Side-chain choices in a nanobody against a peptidase M13 protein

The target is the peptidase M13 N-terminal domain-containing protein from Rotaria socialis.

Target sequence: MFTSRLGALAVFGIRTRFDENDPTIKRLELYPAGLSMEVTDYGEDDPISTARRAAFQIYIIEIMKLLAKDAGITDINVEDRAFTVANDVFTIEKFLADSLRRNPTTNVPRTTNLQEISAQFFFEFDRLISHELDDPEAISVLTPIYLTNNMYFTDAFELVTDLEKYTYNCLS

Starting nanobody sequence: QVQLVETGGGLVQPGGSLRLSCTASGFDVDKYRRTWYRQAPGKQRELVAVIKSDESKKNYTDSVRGRFTISRDNTKNMVYLQMNSLKPEDTAVYYCNVQRYDSWGQGTQVTVSS

In silico complex, binder last:
Amino acid sequence: MFTSRLGALAVFGIRTRFDENDPTIKRLELYPAGLSMEVTDYGEDDPISTARRAAFQIYIIEIMKLLAKDAGITDINVEDRAFTVANDVFTIEKFLADSLRRNPTTNVPRTTNLQEISAQFFFEFDRLISHELDDPEAISVLTPIYLTNNMYFTDAFELVTDLEKYTYNCLS
Amino acid sequence: QVQLVETGGGLVQPGGSLRLSCTASGFDVDKYRRTWYRQAPGKQRELVAVIKSDESKKNYTDSVRGRFTISRDNTKNMVYLQMNSLKPEDTAVYYCNVQRYDSWGQGTQVTVSS
């Protein structure tokens, strides 16, 4: 699954993996994904990481200007809007990277289901995942799934439920 | 670093009520969401209810929605679970949790039986 399905910023990926106890069964897995740089690039003080952060922000600004031009949007506030989006994107990605530094991913996923995590994280995973599947009846909300790095998802969805203060929603 | 203690469990007849309490100590626990889980014998631990730090959002697993109410008092670092219209399938050990620290209490037994 691609980070672009959540707009300019993604907080997780969706894939399949074989069941731990029965290799003939495939289960959905939700996992940390969507960072544009290496985790260490967001916070390290070395010259290479600092240059990568600057280049990333410039890149986002230039993409936003190109999208505005392609949509026929006039130049009123385009620069300010692009700058705001770039700052918001970096802020979100740095928060996620910091969570991954605090909570390294292990090989032991949590077994759960879409109903439980949708309630837990105040996010409609069942609706989102049904939209991503060509057959929305392919998975029940009670079917066991894997959630890799529970602490990352806790941090990420603390942020997602407060996205009202950002100019960009990560949910489409 | 975070310590959690659940209280209020007990034996109750079907249709009865119980109120569970979770006392928390530790740095910044009032800033994070709080969660109740339960685990019945031979089953995996499951989510029951969750509440945001400022109480602006609450959520429940479907099997308890409308019967259970989660609340919190941040001045006392307390979280509550009001359980009404209890059913035998609600029998479990109930745990509170601070998701941010993956911290758990020892649990309190709730038994719903005639």

All structures here, and all verdicts on whether a mutation helps, harms or preserves binding, are computed rather than measured.

The first step puts glutamine in place of Val50, in the nanobody's CDR2 (numbering is sequential along each chain). The starting design, which is the initial reference, has no reliable placement on the target, so valine has no assignable contacts. The variant ranks worse and is set aside. Its placement is also uncertain, leaving no structural explanation.

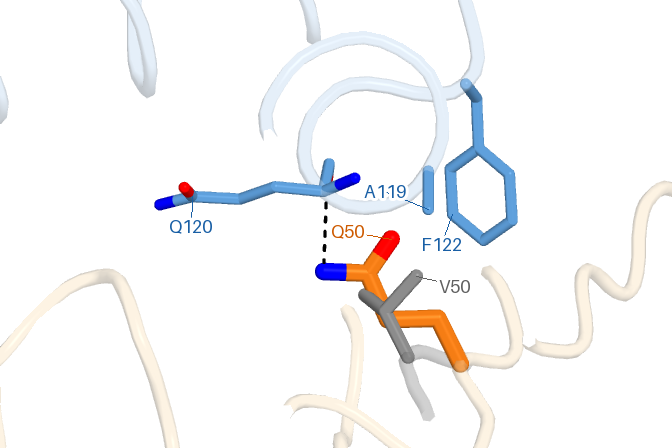
Glutamine (new, orange) in place of Val50 (old, gray), with target Ala119, Gln120 and Phe122 in blue. Each close-up shows one of several predicted models, with close polar atoms joined by dashes; the text counts only contacts that most of the models share.

The next step combines alanine in place of Val50, aspartate in place of Asn59 in CDR2, and asparagine in place of Asp102 in CDR3. What the original residues touch is unknown. Together the mutations are predicted to weaken binding, and they are dropped. No dependable complex emerges, and their effects cannot be separated.

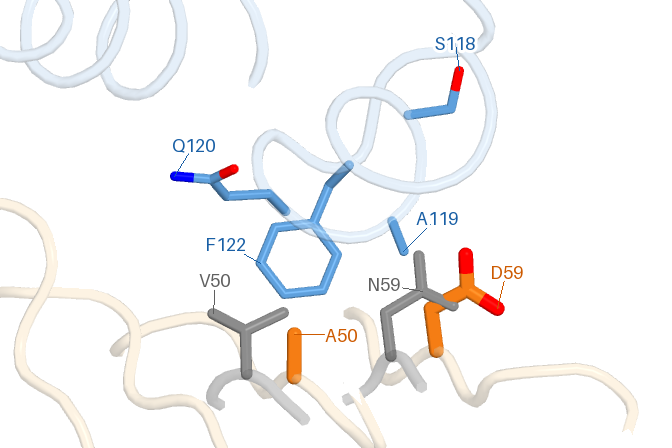
Aspartate in place of Asn59 and alanine in place of Val50, with target Ser118, Ala119, Gln120 and Phe122.

Step three tries tyrosine in place of Val50, whose partners remain undefined. This is predicted to be deleterious, so valine stays. With the large aromatic side chain, the nanobody still has no convincing position on the target.

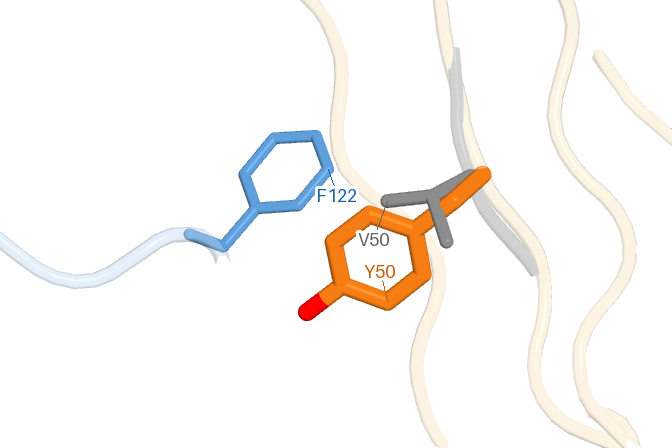
Tyrosine in place of Val50, with target Phe122 and the old binder overlaid on the new pose.

Step four puts serine in place of Val50 in the same unplaced reference. It ranks worse and is discarded. There are no trustworthy contacts through which to interpret this small polar side chain.

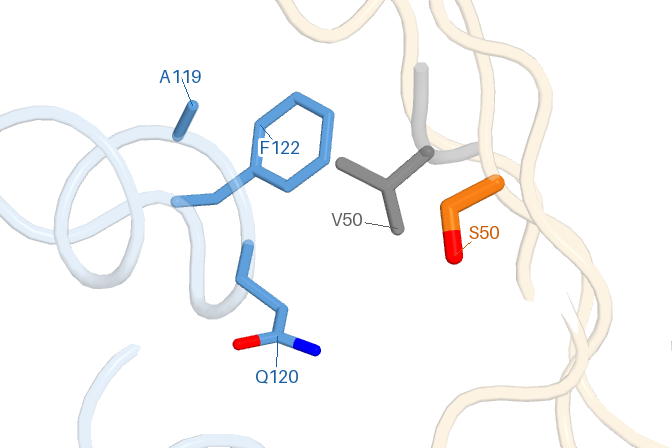
Serine in place of Val50, with target Ala119, Gln120 and Phe122.

Step five pairs arginine in place of Val50 with phenylalanine in place of Tyr101 in CDR3, again without known contacts for the old residues. The pair is predicted to weaken binding and is not kept. The geometry remains unresolved. Since variants with smaller, larger, polar and charged residues at position 50 all fall behind, valine's compact, branched hydrocarbon may suit the site, although some of those variants carry other mutations.

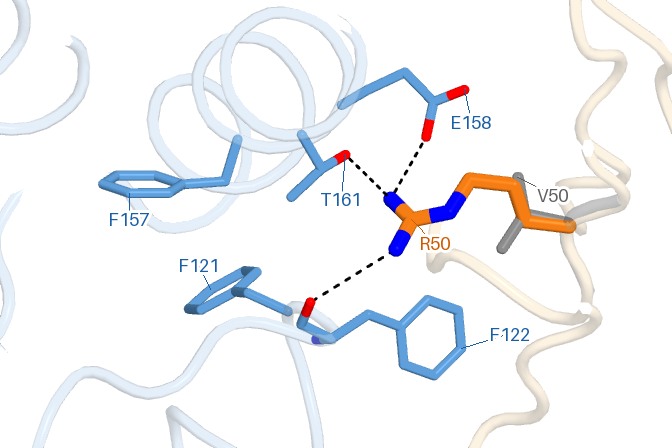
Arginine in place of Val50, with target Phe121, Phe122, Phe157, Glu158 and Thr161 and the old binder overlaid on the new pose.

Step six introduces tryptophan in place of Lys58 in CDR2 and aspartate in place of Arg100 in CDR3. Neither old residue has an identifiable partner. The variant ranks far better and becomes the reference. A defined complex now appears, in which Asp100 hydrogen bonds to target Gln120 and Thr154, both in helices, while Trp58 only grazes target Phe122. A carboxylate readily accepts hydrogen bonds from amide and hydroxyl groups, making aspartate the likelier contributor, but the paired mutations do not prove it.

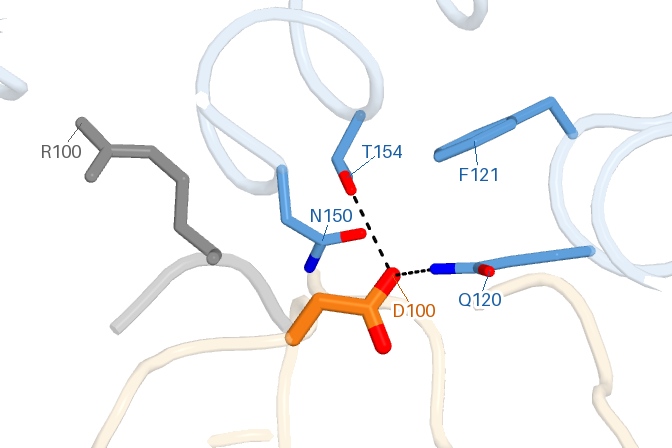
Aspartate in place of Arg100, with target Gln120, Phe121, Asn150 and Thr154 and the old binder overlaid on the new pose.

Step seven puts leucine in place of Val50, which rests against target Phe122, and asparagine in place of Asp100, the partner of target Gln120 and Thr154. The combination is predicted to weaken binding greatly and is rejected. The nanobody loses its defined placement. Leucine may crowd the interface, or the neutral amide may be a poorer hydrogen bond acceptor than the carboxylate, or both.

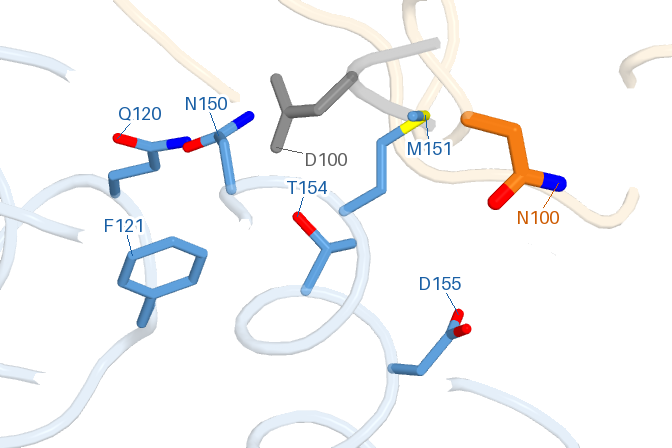
Asparagine in place of Asp100, overlaid on the earlier pose, with target residues including Gln120, Asn150, Met151 and Thr154.

Step eight tries arginine in place of Lys57 and serine in place of Trp58, both in CDR2. The lysine lies against target Phe122, which the tryptophan just brushes. The pair is predicted to be neutral, and the reference stands. Arg57 keeps the packing, and Ser58 has similarly marginal contact. That so large a ring can go suggests that Asp100 matters more in step six.

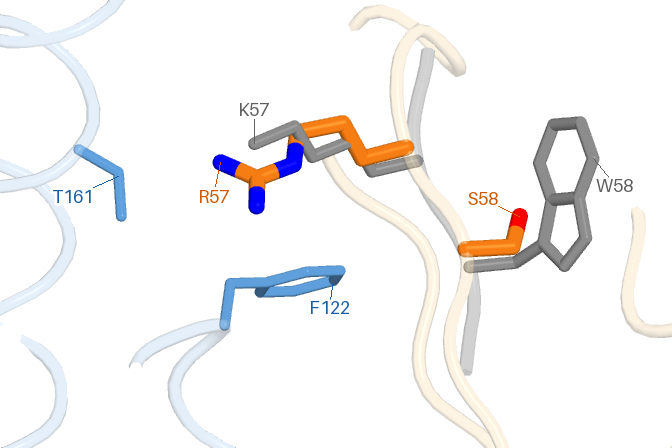
Arginine in place of Lys57 and serine in place of Trp58, with target Phe122 and Thr161.

Step nine puts tyrosine in place of Asn59, which nestles against target Ala119 and Phe122. The variant ranks far worse, so asparagine is retained. No reliable complex survives this single mutation. An aromatic ring can pair well with phenylalanine, but here there is probably too little room for one.

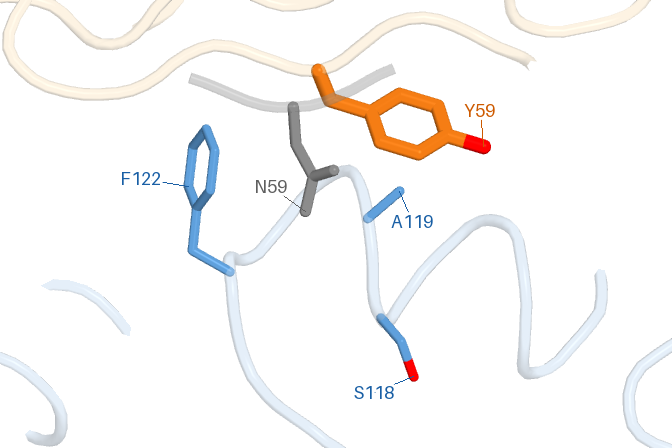
Tyrosine in place of Asn59, with target Ser118, Ala119 and Phe122.

Step ten puts aspartate in place of Gln99, a CDR3 residue that leans on target Thr154. This is predicted to strengthen binding and is carried forward. Asp99 takes over the hydrogen bonds to target Gln120 and Thr154 from Asp100, and adds a backbone hydrogen bond with target Asn150. Asp100 now lies against target Met151, Tyr101 reaches target Arg110, and the nanobody's Lys52 forms a salt bridge with target Glu158, while its Asp62 leaves target Gln115. Position 99 seems the better place from which to offer a carboxylate to this polar patch, freeing the neighboring residues to pack.

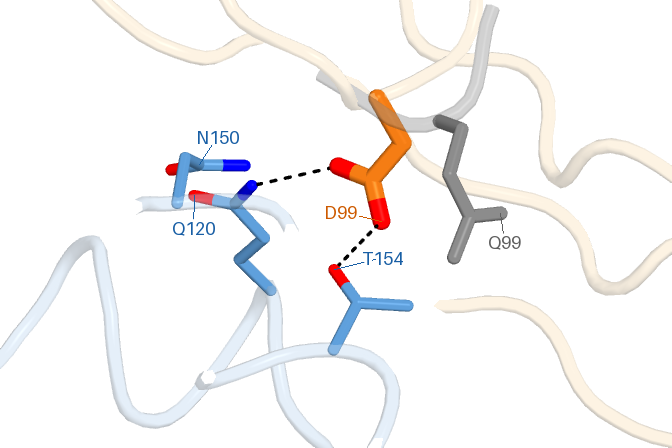
Aspartate in place of Gln99, with target Gln120, Asn150 and Thr154 and the old binder overlaid on the new pose.

Step eleven brings asparagine in place of Asp99, arginine in place of Asp100 and isoleucine in place of Tyr101. In the reference, Asp99 bonds to target Gln120, Thr154 and Asn150, Asp100 touches target Met151, and Tyr101 lies against target Arg110 and Asn150. The set is predicted to be strongly deleterious and is dropped. Asn99 merely rests on target Thr154, Arg100 still meets target Met151, and Ile101 finds no lasting partner. The Lys52 salt bridge and some packing by the nanobody's Arg33 and Val50 also disappear. Lost hydrogen bonds, a more positive loop and the missing ring could each contribute.

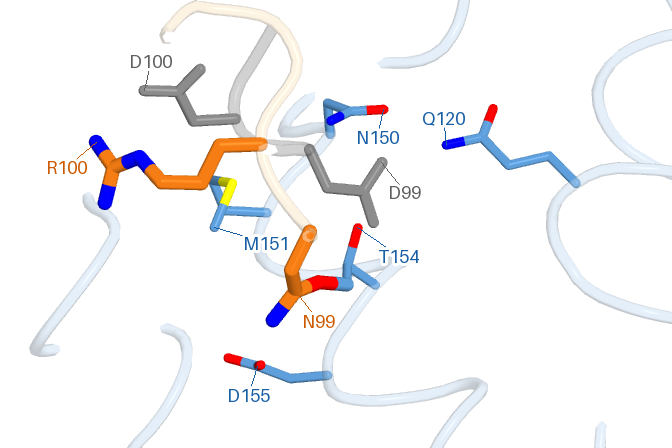
Asparagine in place of Asp99 and arginine in place of Asp100, with target Gln120, Asn150, Met151, Thr154 and Asp155.

Step twelve tests arginine in place of Lys57 alone, where lysine contacts target Phe122. The variant ranks about the same, leaving the reference unchanged. Arginine makes the same contact, presumably because either long side chain can lie along the ring.

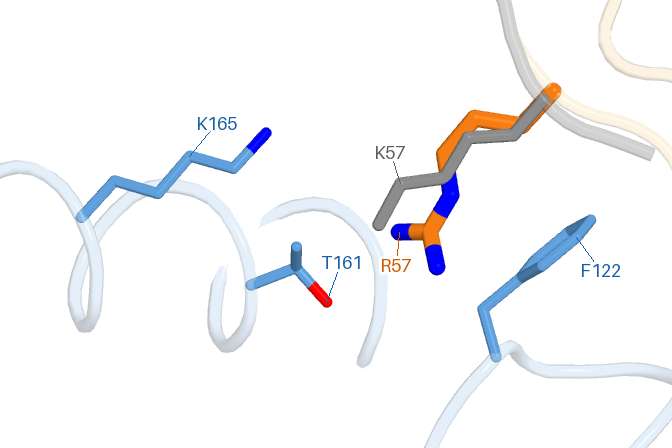
Arginine in place of Lys57, with target Phe122, Thr161 and Lys165.

Step thirteen combines glycine in place of Arg33 in CDR1 with phenylalanine in place of Asp100. Arg33 hydrogen bonds to the backbone of target Gln120, touches target Phe122 and Thr154, and forms a salt bridge with target Glu158; Asp100 sits against target Met151. The variant ranks far worse and is abandoned. It can no longer be positioned with confidence. Glycine may loosen CDR1, or the bulky phenylalanine may displace CDR3.

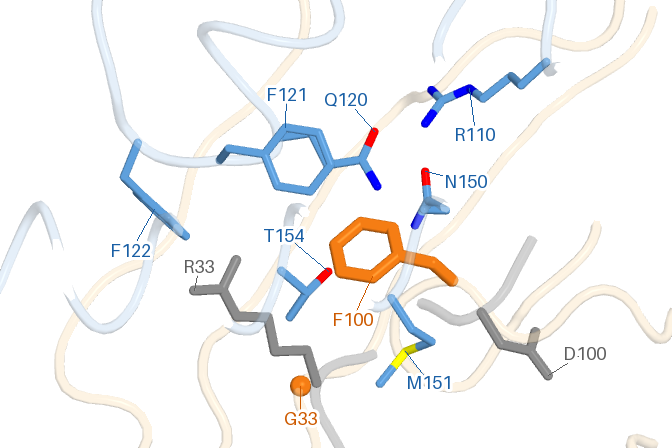
Glycine in place of Arg33 and phenylalanine in place of Asp100, overlaid on the earlier pose, with target residues including Gln120, Phe122, Met151 and Thr154.

Step fourteen introduces serine in place of Asp30 in CDR1, asparagine in place of Arg33 and arginine in place of Lys57. Asp30 has no persistent contact, Arg33 engages target Gln120, Phe122, Thr154 and Glu158, and Lys57 meets target Phe122. The combination is predicted to be beneficial and becomes the reference. Ser30 remains without a partner, Asn33 only skims target Thr154 and Glu158, and Arg57 stays on target Phe122. Framework Tyr37 gains packing against target Arg110, while Asn59 parts from target Phe122. The contacts do not readily explain the gain, since a salt bridge and a hydrogen bond are given up. With Arg57 neutral on its own, one or both CDR1 mutations probably account for it.

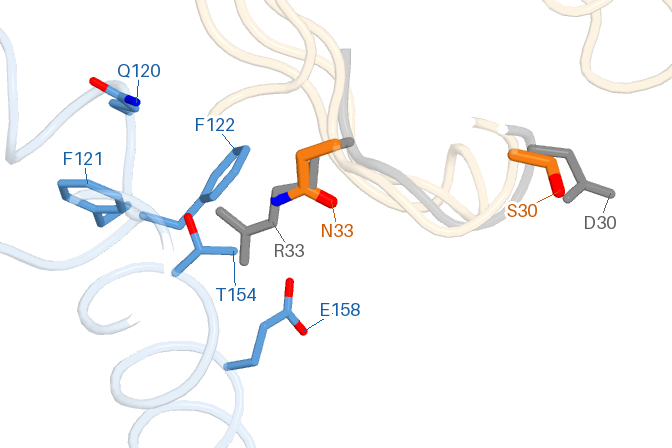
Asparagine in place of Arg33 and serine in place of Asp30, with target Gln120, Phe121, Phe122, Thr154 and Glu158.

Step fifteen puts arginine in place of Asn33, which lightly touches target Thr154 and Glu158, and threonine in place of Tyr101, which rests on target Arg110 and Asn150. This is predicted to weaken binding sharply, and neither mutation is kept. Arg33 recovers its hydrogen bond and salt bridge, but Thr101 scarcely reaches target Met151. The nanobody's Leu47, Lys52 and Asn59 gain contacts, while its Tyr32, Tyr37 and Val50 lose some. Because earlier references accommodate Arg33, the missing tyrosine is a plausible main cause, though this step does not isolate it.

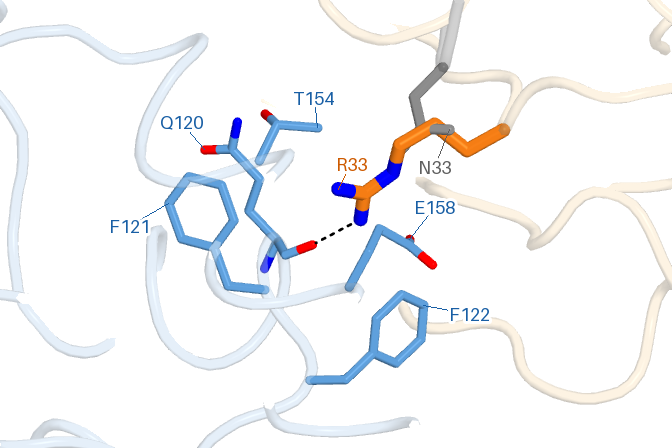
Arginine in place of Asn33, with target Gln120, Phe121, Phe122, Thr154 and Glu158.

Step sixteen tries arginine in place of Tyr101, again at the contact with target Arg110 and Asn150. The variant ranks far worse, and tyrosine stays. Arg101 makes no stable contact, Tyr37 loses its packing on target Arg110, and both Tyr37 and Asp99 lose hydrogen bonds to target Gln120. New contacts, including a salt bridge from Asp100 to target Arg110, do not compensate. Charge repulsion may play a part, but uncharged isoleucine and threonine also fail to reproduce tyrosine's contacts, suggesting that its flat ring is what fits here.

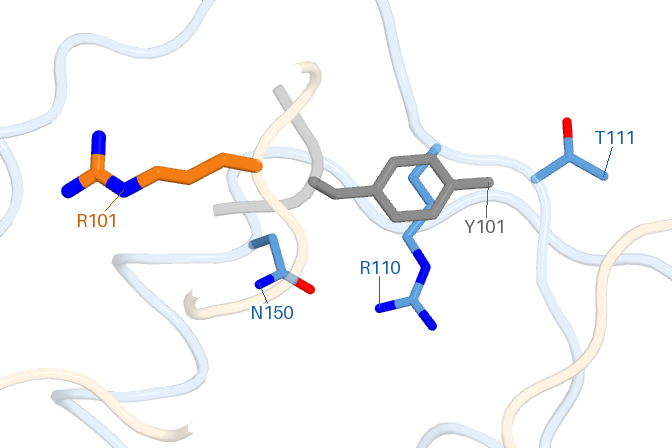
Arginine in place of Tyr101, with target Arg110, Thr111 and Asn150.

Step seventeen puts lysine in place of Arg57, which lies along target Phe122. The mutation is predicted to be neutral, so the reference keeps arginine. Lysine preserves the contact, Asn59 regains target Phe122, and Tyr37 loses its packing on target Arg110. The two long, basic side chains again appear interchangeable.

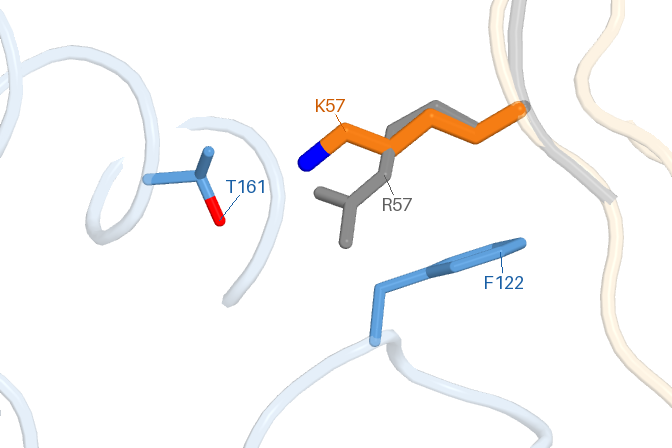
Lysine in place of Arg57, with target Phe122 and Thr161.

The best design overall is the reference from step fourteen, which differs from the start by carrying Ser30, Asn33, Arg57, Trp58, Asp99 and Asp100. It ranks far better than the starting nanobody, and its interface is predicted with moderate confidence.

Final nanobody sequence: QVQLVETGGGLVQPGGSLRLSCTASGFDVSKYNRTWYRQAPGKQRELVAVIKSDESRWNYTDSVRGRFTISRDNTKNMVYLQMNSLKPEDTAVYYCNVDDYDSWGQGTQVTVSS

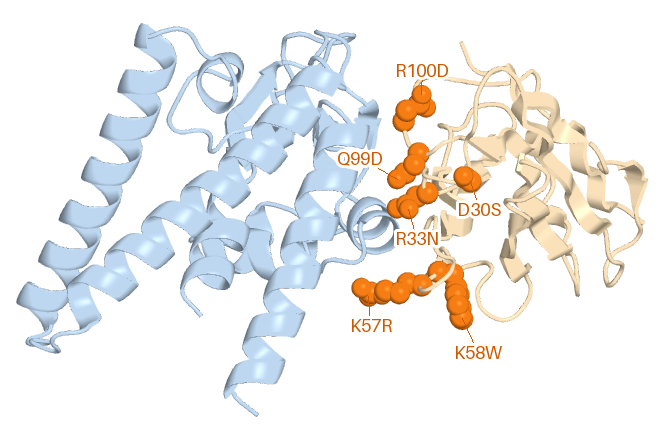
The whole final complex, with the target pale blue, the nanobody pale orange and the side chains that differ from the start as orange spheres.

Against this target, the predictions favor an acidic CDR3 followed by an aromatic residue. The clearest evidence supports aspartate at position 99, accepting hydrogen bonds from target Gln120 and Thr154, and tyrosine at 101, lying against target Arg110 and Asn150. Aspartate at 100, beside target Met151, also appears favored, though it is never changed alone. Around this loop, the nanobody's Tyr32 meets target Met151, framework Tyr37 hydrogen bonds to target Arg110 and Gln120, and framework Leu47 rests on target Glu116 and Gln120; these supporting positions are untested.

In CDR2, the predictions favor a compact valine at 50 against target Gln120 and Phe122, a small asparagine at 59 bonding to the backbone of target Ala119, and either lysine or arginine at 57, joining Lys52 on target Phe122. Position 58 seems tolerant. In CDR1, serine at 30 and asparagine at 33 are preferred as a pair, even at the cost of a salt bridge to target Glu158. The predictions argue against a bulky ring at 59, the tested replacements for Val50, losing the ring at 101, and combinations that strip negative charge from 99 or 100.